# A nanobody against an NfeD-like C-terminal domain

The nanobody in this study covered a surface of an NfeD-like C-terminal domain-containing protein formed by several β-strands and an adjoining loop. The strands presented valines, aromatic rings and a glutamate, while the loop carried an aspartate beside an arginine.

Target sequence: MSEQTPVGRTGLVTTTIPVGGMGEVRVAIAGGTSTYGAYGVDRTVPVPTGTRVGVVELFPPRTIVVAPVDLTPRD

Starting nanobody: QVQLQESGGGLVQPGGSLRLSCAASGFTFSSTLMRWYRQAPGEEREFVAFINSGGSISNYADSVKGRFTISRDNGKNTLYLQMNSLKPEDTAVYFCVADMSVDDESWGQGTQVTVSS

A model of the two together, with the target as the first chain:
Amino acid sequence: MSEQTPVGRTGLVTTTIPVGGMGEVRVAIAGGTSTYGAYGVDRTVPVPTGTRVGVVELFPPRTIVVAPVDLTPRD
Amino acid sequence: QVQLQESGGGLVQPGGSLRLSCAASGFTFSSTLMRWYRQAPGEEREFVAFINSGGSISNYADSVKGRFTISRDNGKNTLYLQMNSLKPEDTAVYFCVADMSVDDESWGQGTQVTVSS
């Protein structure tokens, strides 16, 4: 039932996500931070280091799909 | 083998609506993030929308936001794109895309949408 999932959390790109490839995103989880390998929902654009992102999917064990804050659901 | 079959495209007047469907097989659809892309002649493929595996998180390119709605039915292994208030600039081949991993995405053959009077 309850899981400590990164999905739905925000994070910070710590290694640029290149076009068509993976970078790294740091997510605050479980009272600390965890770093995930990450790629963007739009693989045709890069996501530079320092971009704030939302986590939209987890591919176990530690790969996530992210979207810049503008592409995540808004209130 | 992974198969994605889009349908529902066609010719429509400006201001009209279409609903695209994408029937999926050969993978675990309910665990897979899905996307729509489109491509107009002579242009690069353009992101349209995504929806995560559970349907809880979705969003759109600015050019379609408020007019298009992405949805999925995991019981039927089907992805949808409801397209309202269509404009000539929406004319394109629309592709259903399954996000298998960073190095493995699967594309459908596409369905043509033409918005013209």

All structures and changes in binding came from computational prediction rather than experiment. Residues are numbered sequentially along each chain, not by an antibody scheme.

In the starting model, the binder's CDR1 and CDR2 lay against the target's Val41, Val56 and Glu57, its framework met target Asp42, and CDR3 reached target Tyr39, Arg43 and Phe59. Each variant was made from, and compared with, the best design so far, called the reference.

## 1. S31Y and S58D

The S31Y/S58D variant was predicted to bind far less tightly than the starting reference. In the binder, Ser31 (CDR1) had made no lasting contact and Ser58 (CDR2) only grazed target Pro73. The variant could not be placed reliably, and these sparse contacts did not explain the loss.

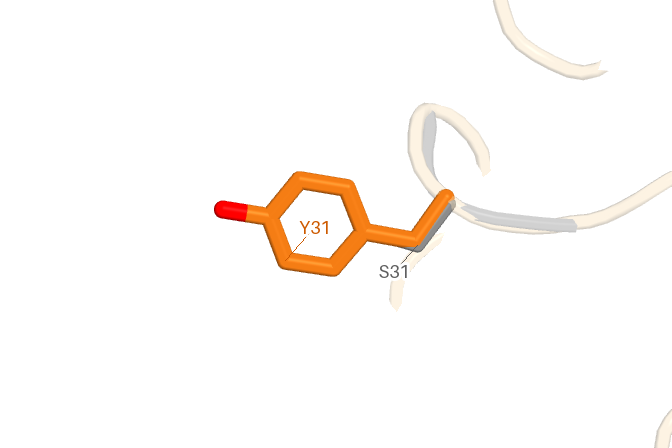
S31Y overlaid on the reference pose, with the old side chain gray and the new one orange; target residues, blue in the close-ups, were too distant to draw. Throughout, dashed lines are the polar contacts of just the one model drawn; the description keeps to bonds found in a majority of the models.

## 2. R35K, F50L and D99V

Incorporating R35K, F50L and D99V reduced predicted affinity. In CDR1, lysine lost the hydrogen bond from Arg35 to the target's Val41 backbone. Leu50 (CDR2) no longer reached target Ala67, and Val99 (CDR3) kept target Phe59 but surrendered aspartate's bonds to Tyr39 and Arg43. The smaller side chains probably left the site less well filled.

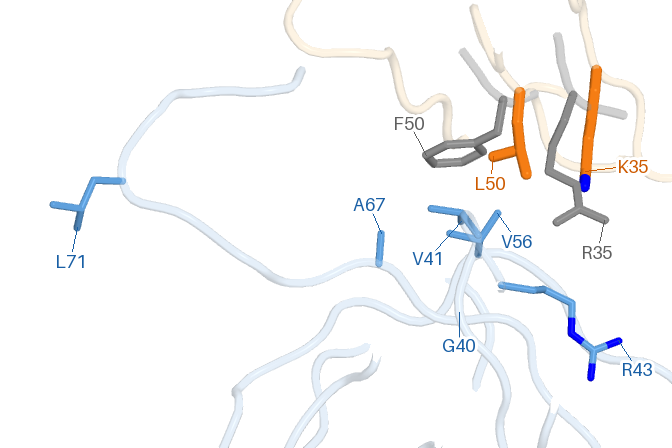
F50L and R35K beside target Val41, Arg43, Val56 and Ala67.

## 3. S31Y, F50L and I57L

The S31Y/F50L/I57L form gripped the modelled target less tightly. Binder Tyr31 found no steady partner, Leu50 again fell short of target Ala67, and Leu57 (CDR2) moved from target Val56 to Leu71. New backbone bonds to target Thr72 and Arg74 apparently did not compensate.

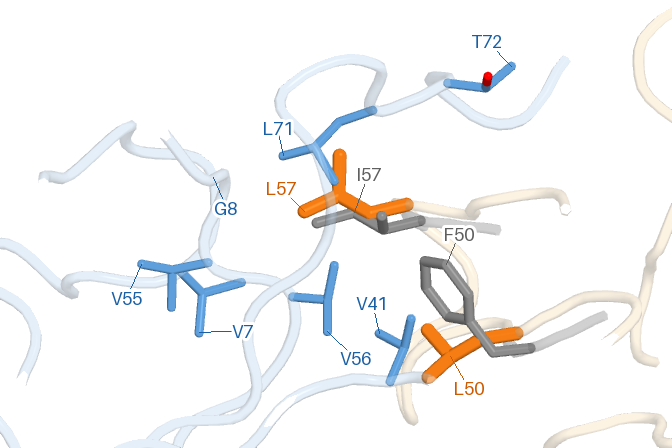
I57L and F50L near target Val41, Val56 and Leu71.

## 4. R35V and M100I

With R35V and M100I, predicted binding deteriorated sharply. Valine could not supply binder Arg35's side-chain hydrogen bond to the target's Val41 backbone, a plausible cost, whereas Met100 (CDR3) had only brushed target Phe59. The variant's own contacts remained uncertain.

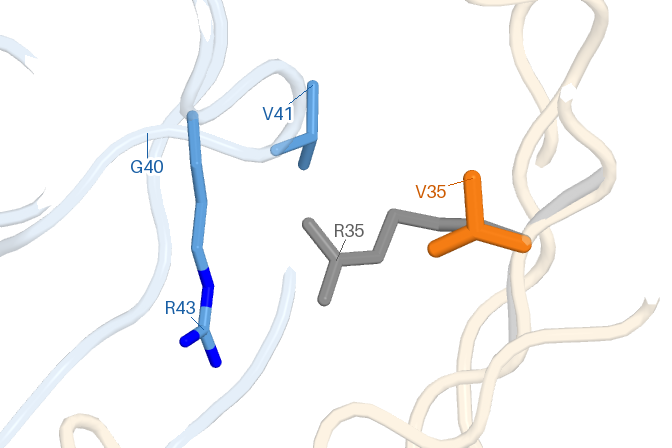
R35V overlaid on the reference pose, near target Gly40, Val41 and Arg43.

## 5. F50Y, S53A and V102L

The F50Y/S53A/V102L variant was expected to bind less tightly than the reference. Alanine removed the hydroxyl through which Ser53 (CDR2) bonded to target Glu57, while the other edits enlarged binder side chains facing target Val56 and Tyr39. No dependable pose emerged to separate their effects.

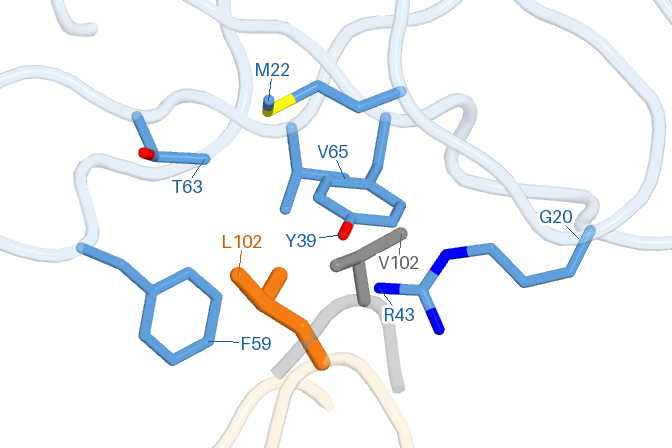
V102L among target Met22, Tyr39, Arg43 and Phe59.

## 6. S53N and N59Y

Incorporating S53N and N59Y greatly reduced predicted affinity and left the binding mode unresolved. Asparagine can donate hydrogen bonds, but may not have matched binder Ser53's short reach to target Glu57. Asn59 (CDR2) had merely skimmed target Asp70 and Pro73.

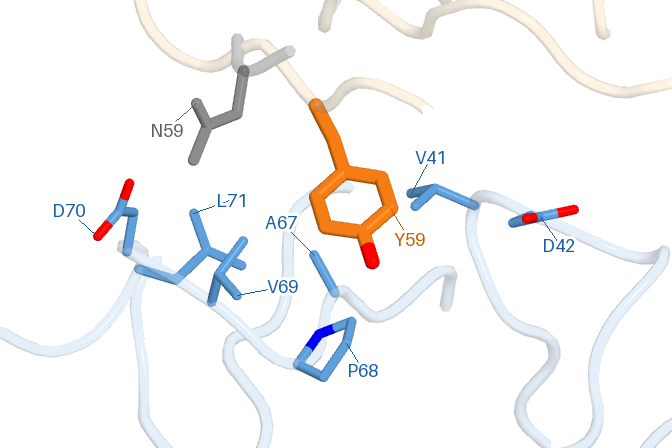
N59Y near target Asp42, Ala67 and Asp70.

## 7. S31G and T32D

The S31G/T32D form had a weaker predicted grip. Neither CDR1 position changed partners, but binder Asp99 lost contact with target Tyr39. Binder Asp32 placed a negative charge near target Glu57, and glycine may have loosened the loop; both explanations were tentative.

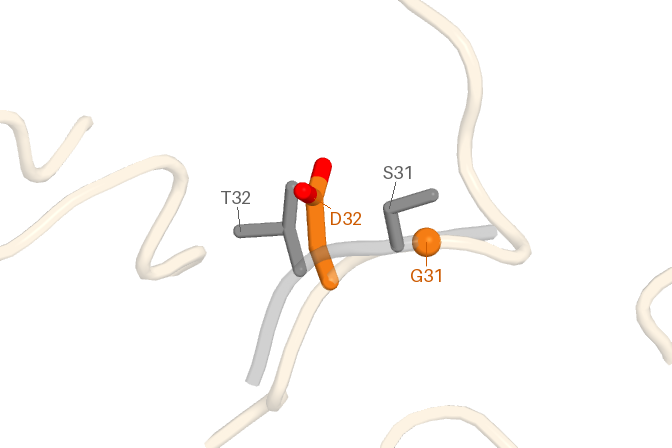
T32D and S31G, with no target residue near enough to draw.

## 8. R35W, I57M and V102W

For R35W, I57M and V102W, predicted binding declined. Bulky indoles replaced binder Arg35, which had bonded to target Val41, and Val102, which had rested against target Met22 and Tyr39. Methionine replaced a branched residue beside target Val56. Crowding was possible, but the pose was too uncertain to show it.

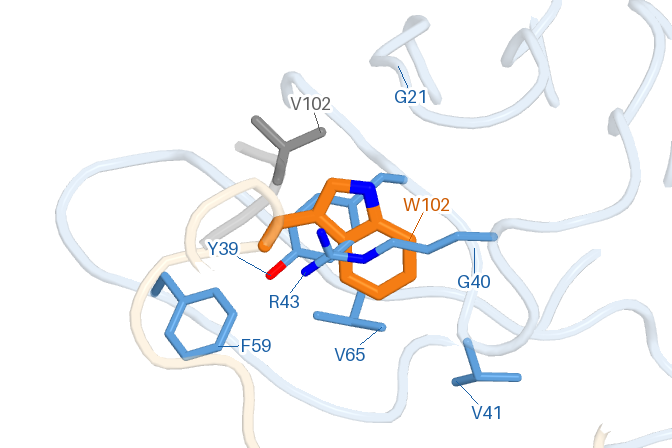
V102W overlaid on the reference pose, near target Tyr39, Arg43 and Phe59.

## 9. F50Y, S53V and D103Q

The F50Y/S53V/D103Q variant was predicted to bind less tightly, and its placement was unreliable. Binder position 50 stayed aromatic, but valine removed Ser53's hydroxyl from beside target Glu57, and glutamine neutralized a CDR3 charge at the fringe of target Arg43. The starting design remained the reference.

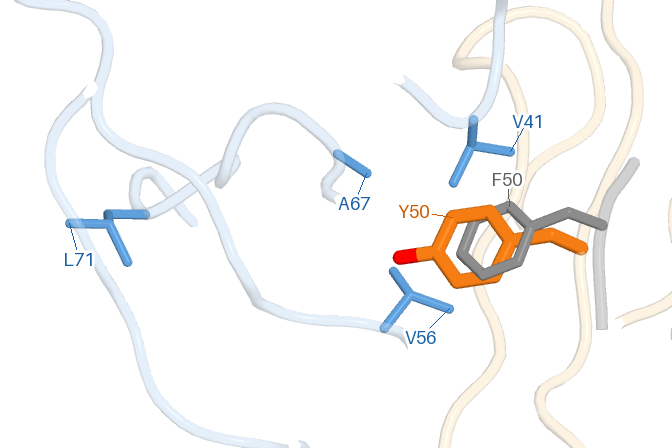
F50Y beside target Val41, Val56, Ala67 and Leu71.

## 10. F50Y, D99F and D103E

Incorporating F50Y, D99F and D103E boosted predicted affinity, and this variant became the reference. Binder Phe99 gave up aspartate's salt bridge and hydrogen bond but lay against target Arg43, Phe59 and Val65. A ring plausibly suited this pocket, where it could meet both hydrophobic groups and arginine's flat, charged end. Binder Tyr50 preserved phenylalanine's contacts and Glu103 stayed peripheral, although no edit was isolated.

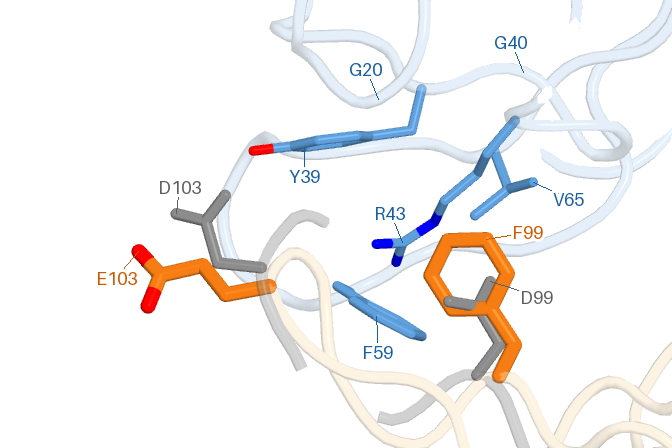
D99F and D103E near target Tyr39, Arg43, Phe59 and Val65.

## 11. R35I and Y50W

The R35I/Y50W form gripped far less tightly in the prediction. Binder Ile35 still touched target Val41 but could not bond to its backbone. Trp50 kept tyrosine's partners, yet nearby Asn52 lost its hydrogen bond to the target's Val56 backbone. Hydrophobic contact seemed a poor substitute for these bonds.

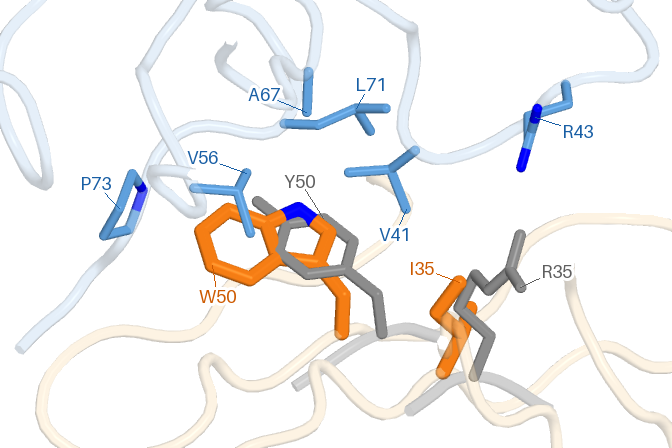
Y50W and R35I near target Val41, Arg43, Val56 and Ala67.

## 12. Y50F, N52L and S53G

With Y50F, N52L and S53G, predicted binding fell steeply and no trustworthy pose remained. Binder Phe50 had been accommodated in the starting design, so the likelier cause was removal of the CDR2 side chains that bonded to the target's Val56 backbone and Glu57.

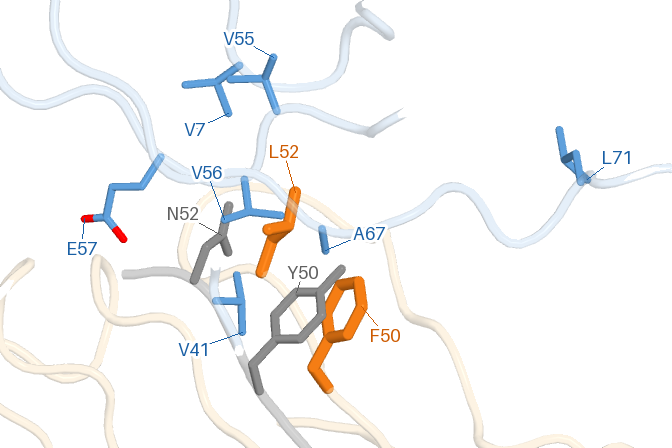
Y50F and N52L near target Val41, Val56 and Glu57.

## 13. V102M and E105D

The V102M/E105D variant was expected to bind more tightly, and it became the reference. In CDR3, Met102 retained valine's contacts with target Tyr39, Phe59 and Thr63. Asp105 formed a salt bridge with target Arg43, which Glu105 had only grazed in the preceding reference, and the binder's Asp104 backbone also bonded to that arginine. The shorter acid may have positioned the loop better.

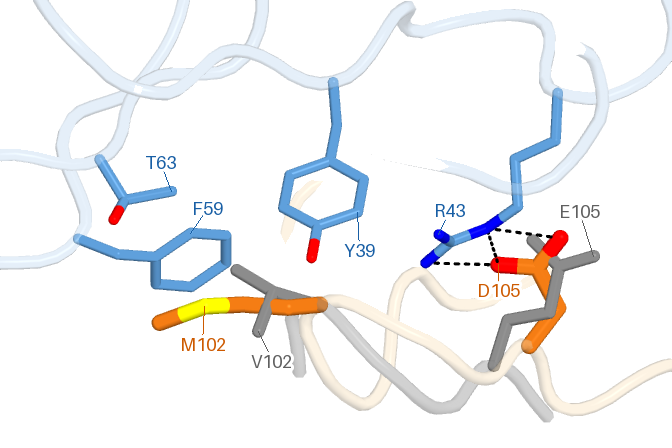
V102M and E105D near target Tyr39, Arg43, Phe59 and Thr63.

## 14. L33S, Y50H and F99I

Incorporating L33S, Y50H and F99I cut predicted affinity severely. Binder Leu33 (CDR1) and Tyr50 had both covered target Val41, while Phe99 had lain against target Phe59 and Val65. Smaller or more polar replacements probably eroded this hydrophobic contact, though the new arrangement could not be established.

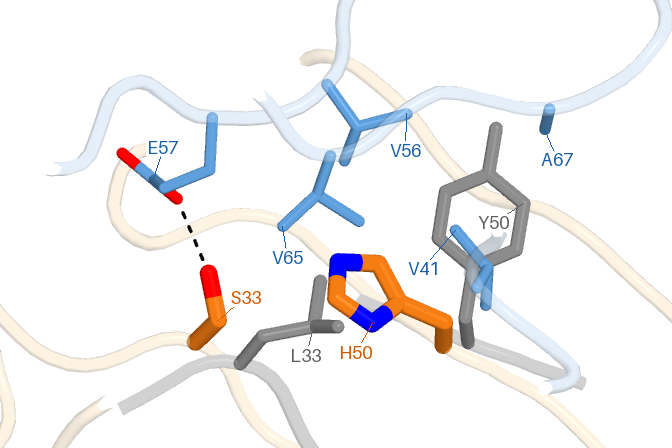
Y50H and L33S near target Val41, Val56, Glu57 and Val65.

## 15. F99Y, M102V and E103W

The F99Y/M102V/E103W form had a tighter predicted grip and was carried forward as the reference. Binder Tyr99 kept phenylalanine's contacts, reached target Val41, and hydrogen-bonded to the target's Gly40 backbone and Arg43. The restored Val102 lost target Thr63, and Trp103 stayed marginal. A hydroxyl finding polar partners at the pocket's edge was the likeliest source of the gain.

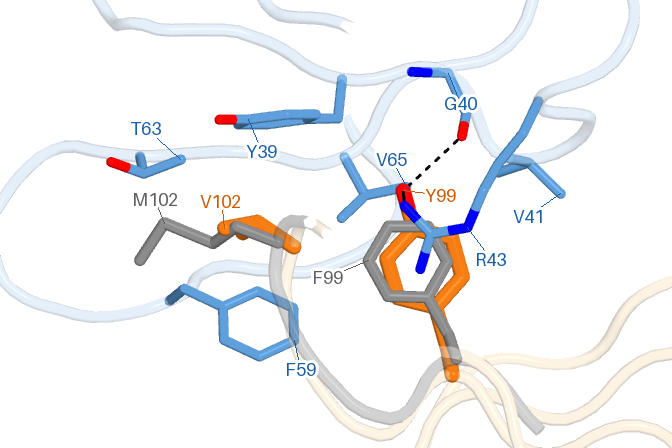
F99Y and M102V near target Tyr39, Gly40, Arg43 and Phe59.

## 16. Y99V and W103E

For Y99V and W103E, predicted binding deteriorated greatly. Binder Val99 retained only target Phe59, losing tyrosine's hydrogen bonds and most of its packing. Glu103 gained a bond to target Tyr39 and had appeared in earlier references, which suggested that the missing ring and hydroxyl mattered more.

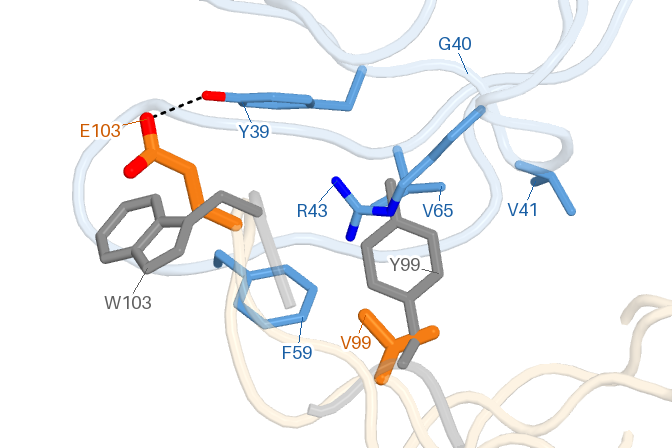
Y99V and W103E near target Tyr39, Gly40, Arg43 and Phe59.

## 17. T32V, L33V and Y50G

The T32V/L33V/Y50G variant was predicted to bind far less tightly. Binder Val32 lost a faint contact with target Glu57, Val33 fell short of target Val56 and Val65, and Gly50 left target Val41, Val56 and Ala67 without their covering ring. Binder Tyr99 also lost its bond to target Arg43, suggesting that the disturbance spread.

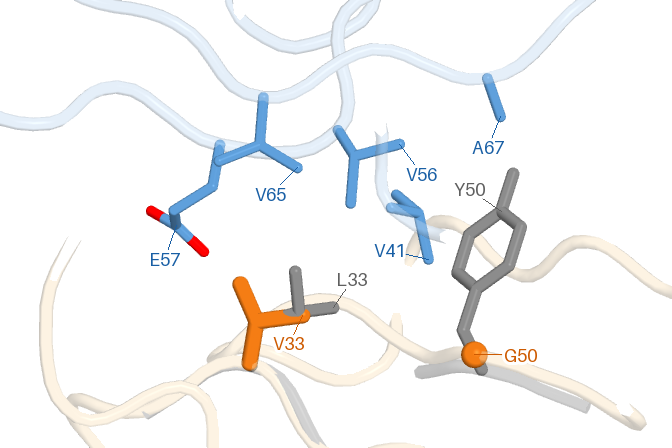
L33V and Y50G near target Val41, Val56, Val65 and Ala67.

## What the predictions favored

Variant 15 was the best overall, with a confidently modelled interface and much stronger predicted binding than the start. It carried F50Y, D99Y, D103W and E105D.

Final nanobody: QVQLQESGGGLVQPGGSLRLSCAASGFTFSSTLMRWYRQAPGEEREFVAYINSGGSISNYADSVKGRFTISRDNGKNTLYLQMNSLKPEDTAVYFCVAYMSVWDDSWGQGTQVTVSS

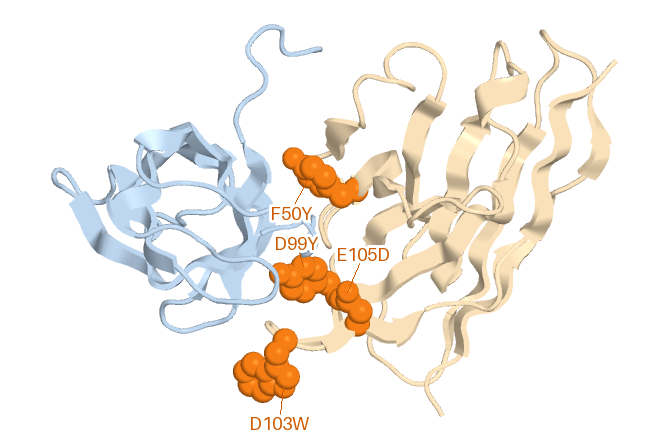
The final complex, with the target pale blue, the binder pale orange and the changed side chains as orange spheres.

The predictions favored an aromatic residue at binder position 99, preferably tyrosine, against target Arg43, Phe59 and Val65. They also favored Tyr or Phe at binder position 50 and Leu33 over the target's valines, with Val or Met at 102 beside target Tyr39.

The preferred polar contacts joined binder Arg35 and Asn52 to the target's Val41 and Val56 backbones, Ser53 to target Glu57, and Asp105 and the CDR3 backbone to target Arg43. Binder position 103 accepted dissimilar side chains.

Changes to avoid were replacing binder Arg35, Asn52 or Ser53, shrinking Leu33, and removing the ring at 50 or 99. Because every variant combined edits, these preferences remained inferences.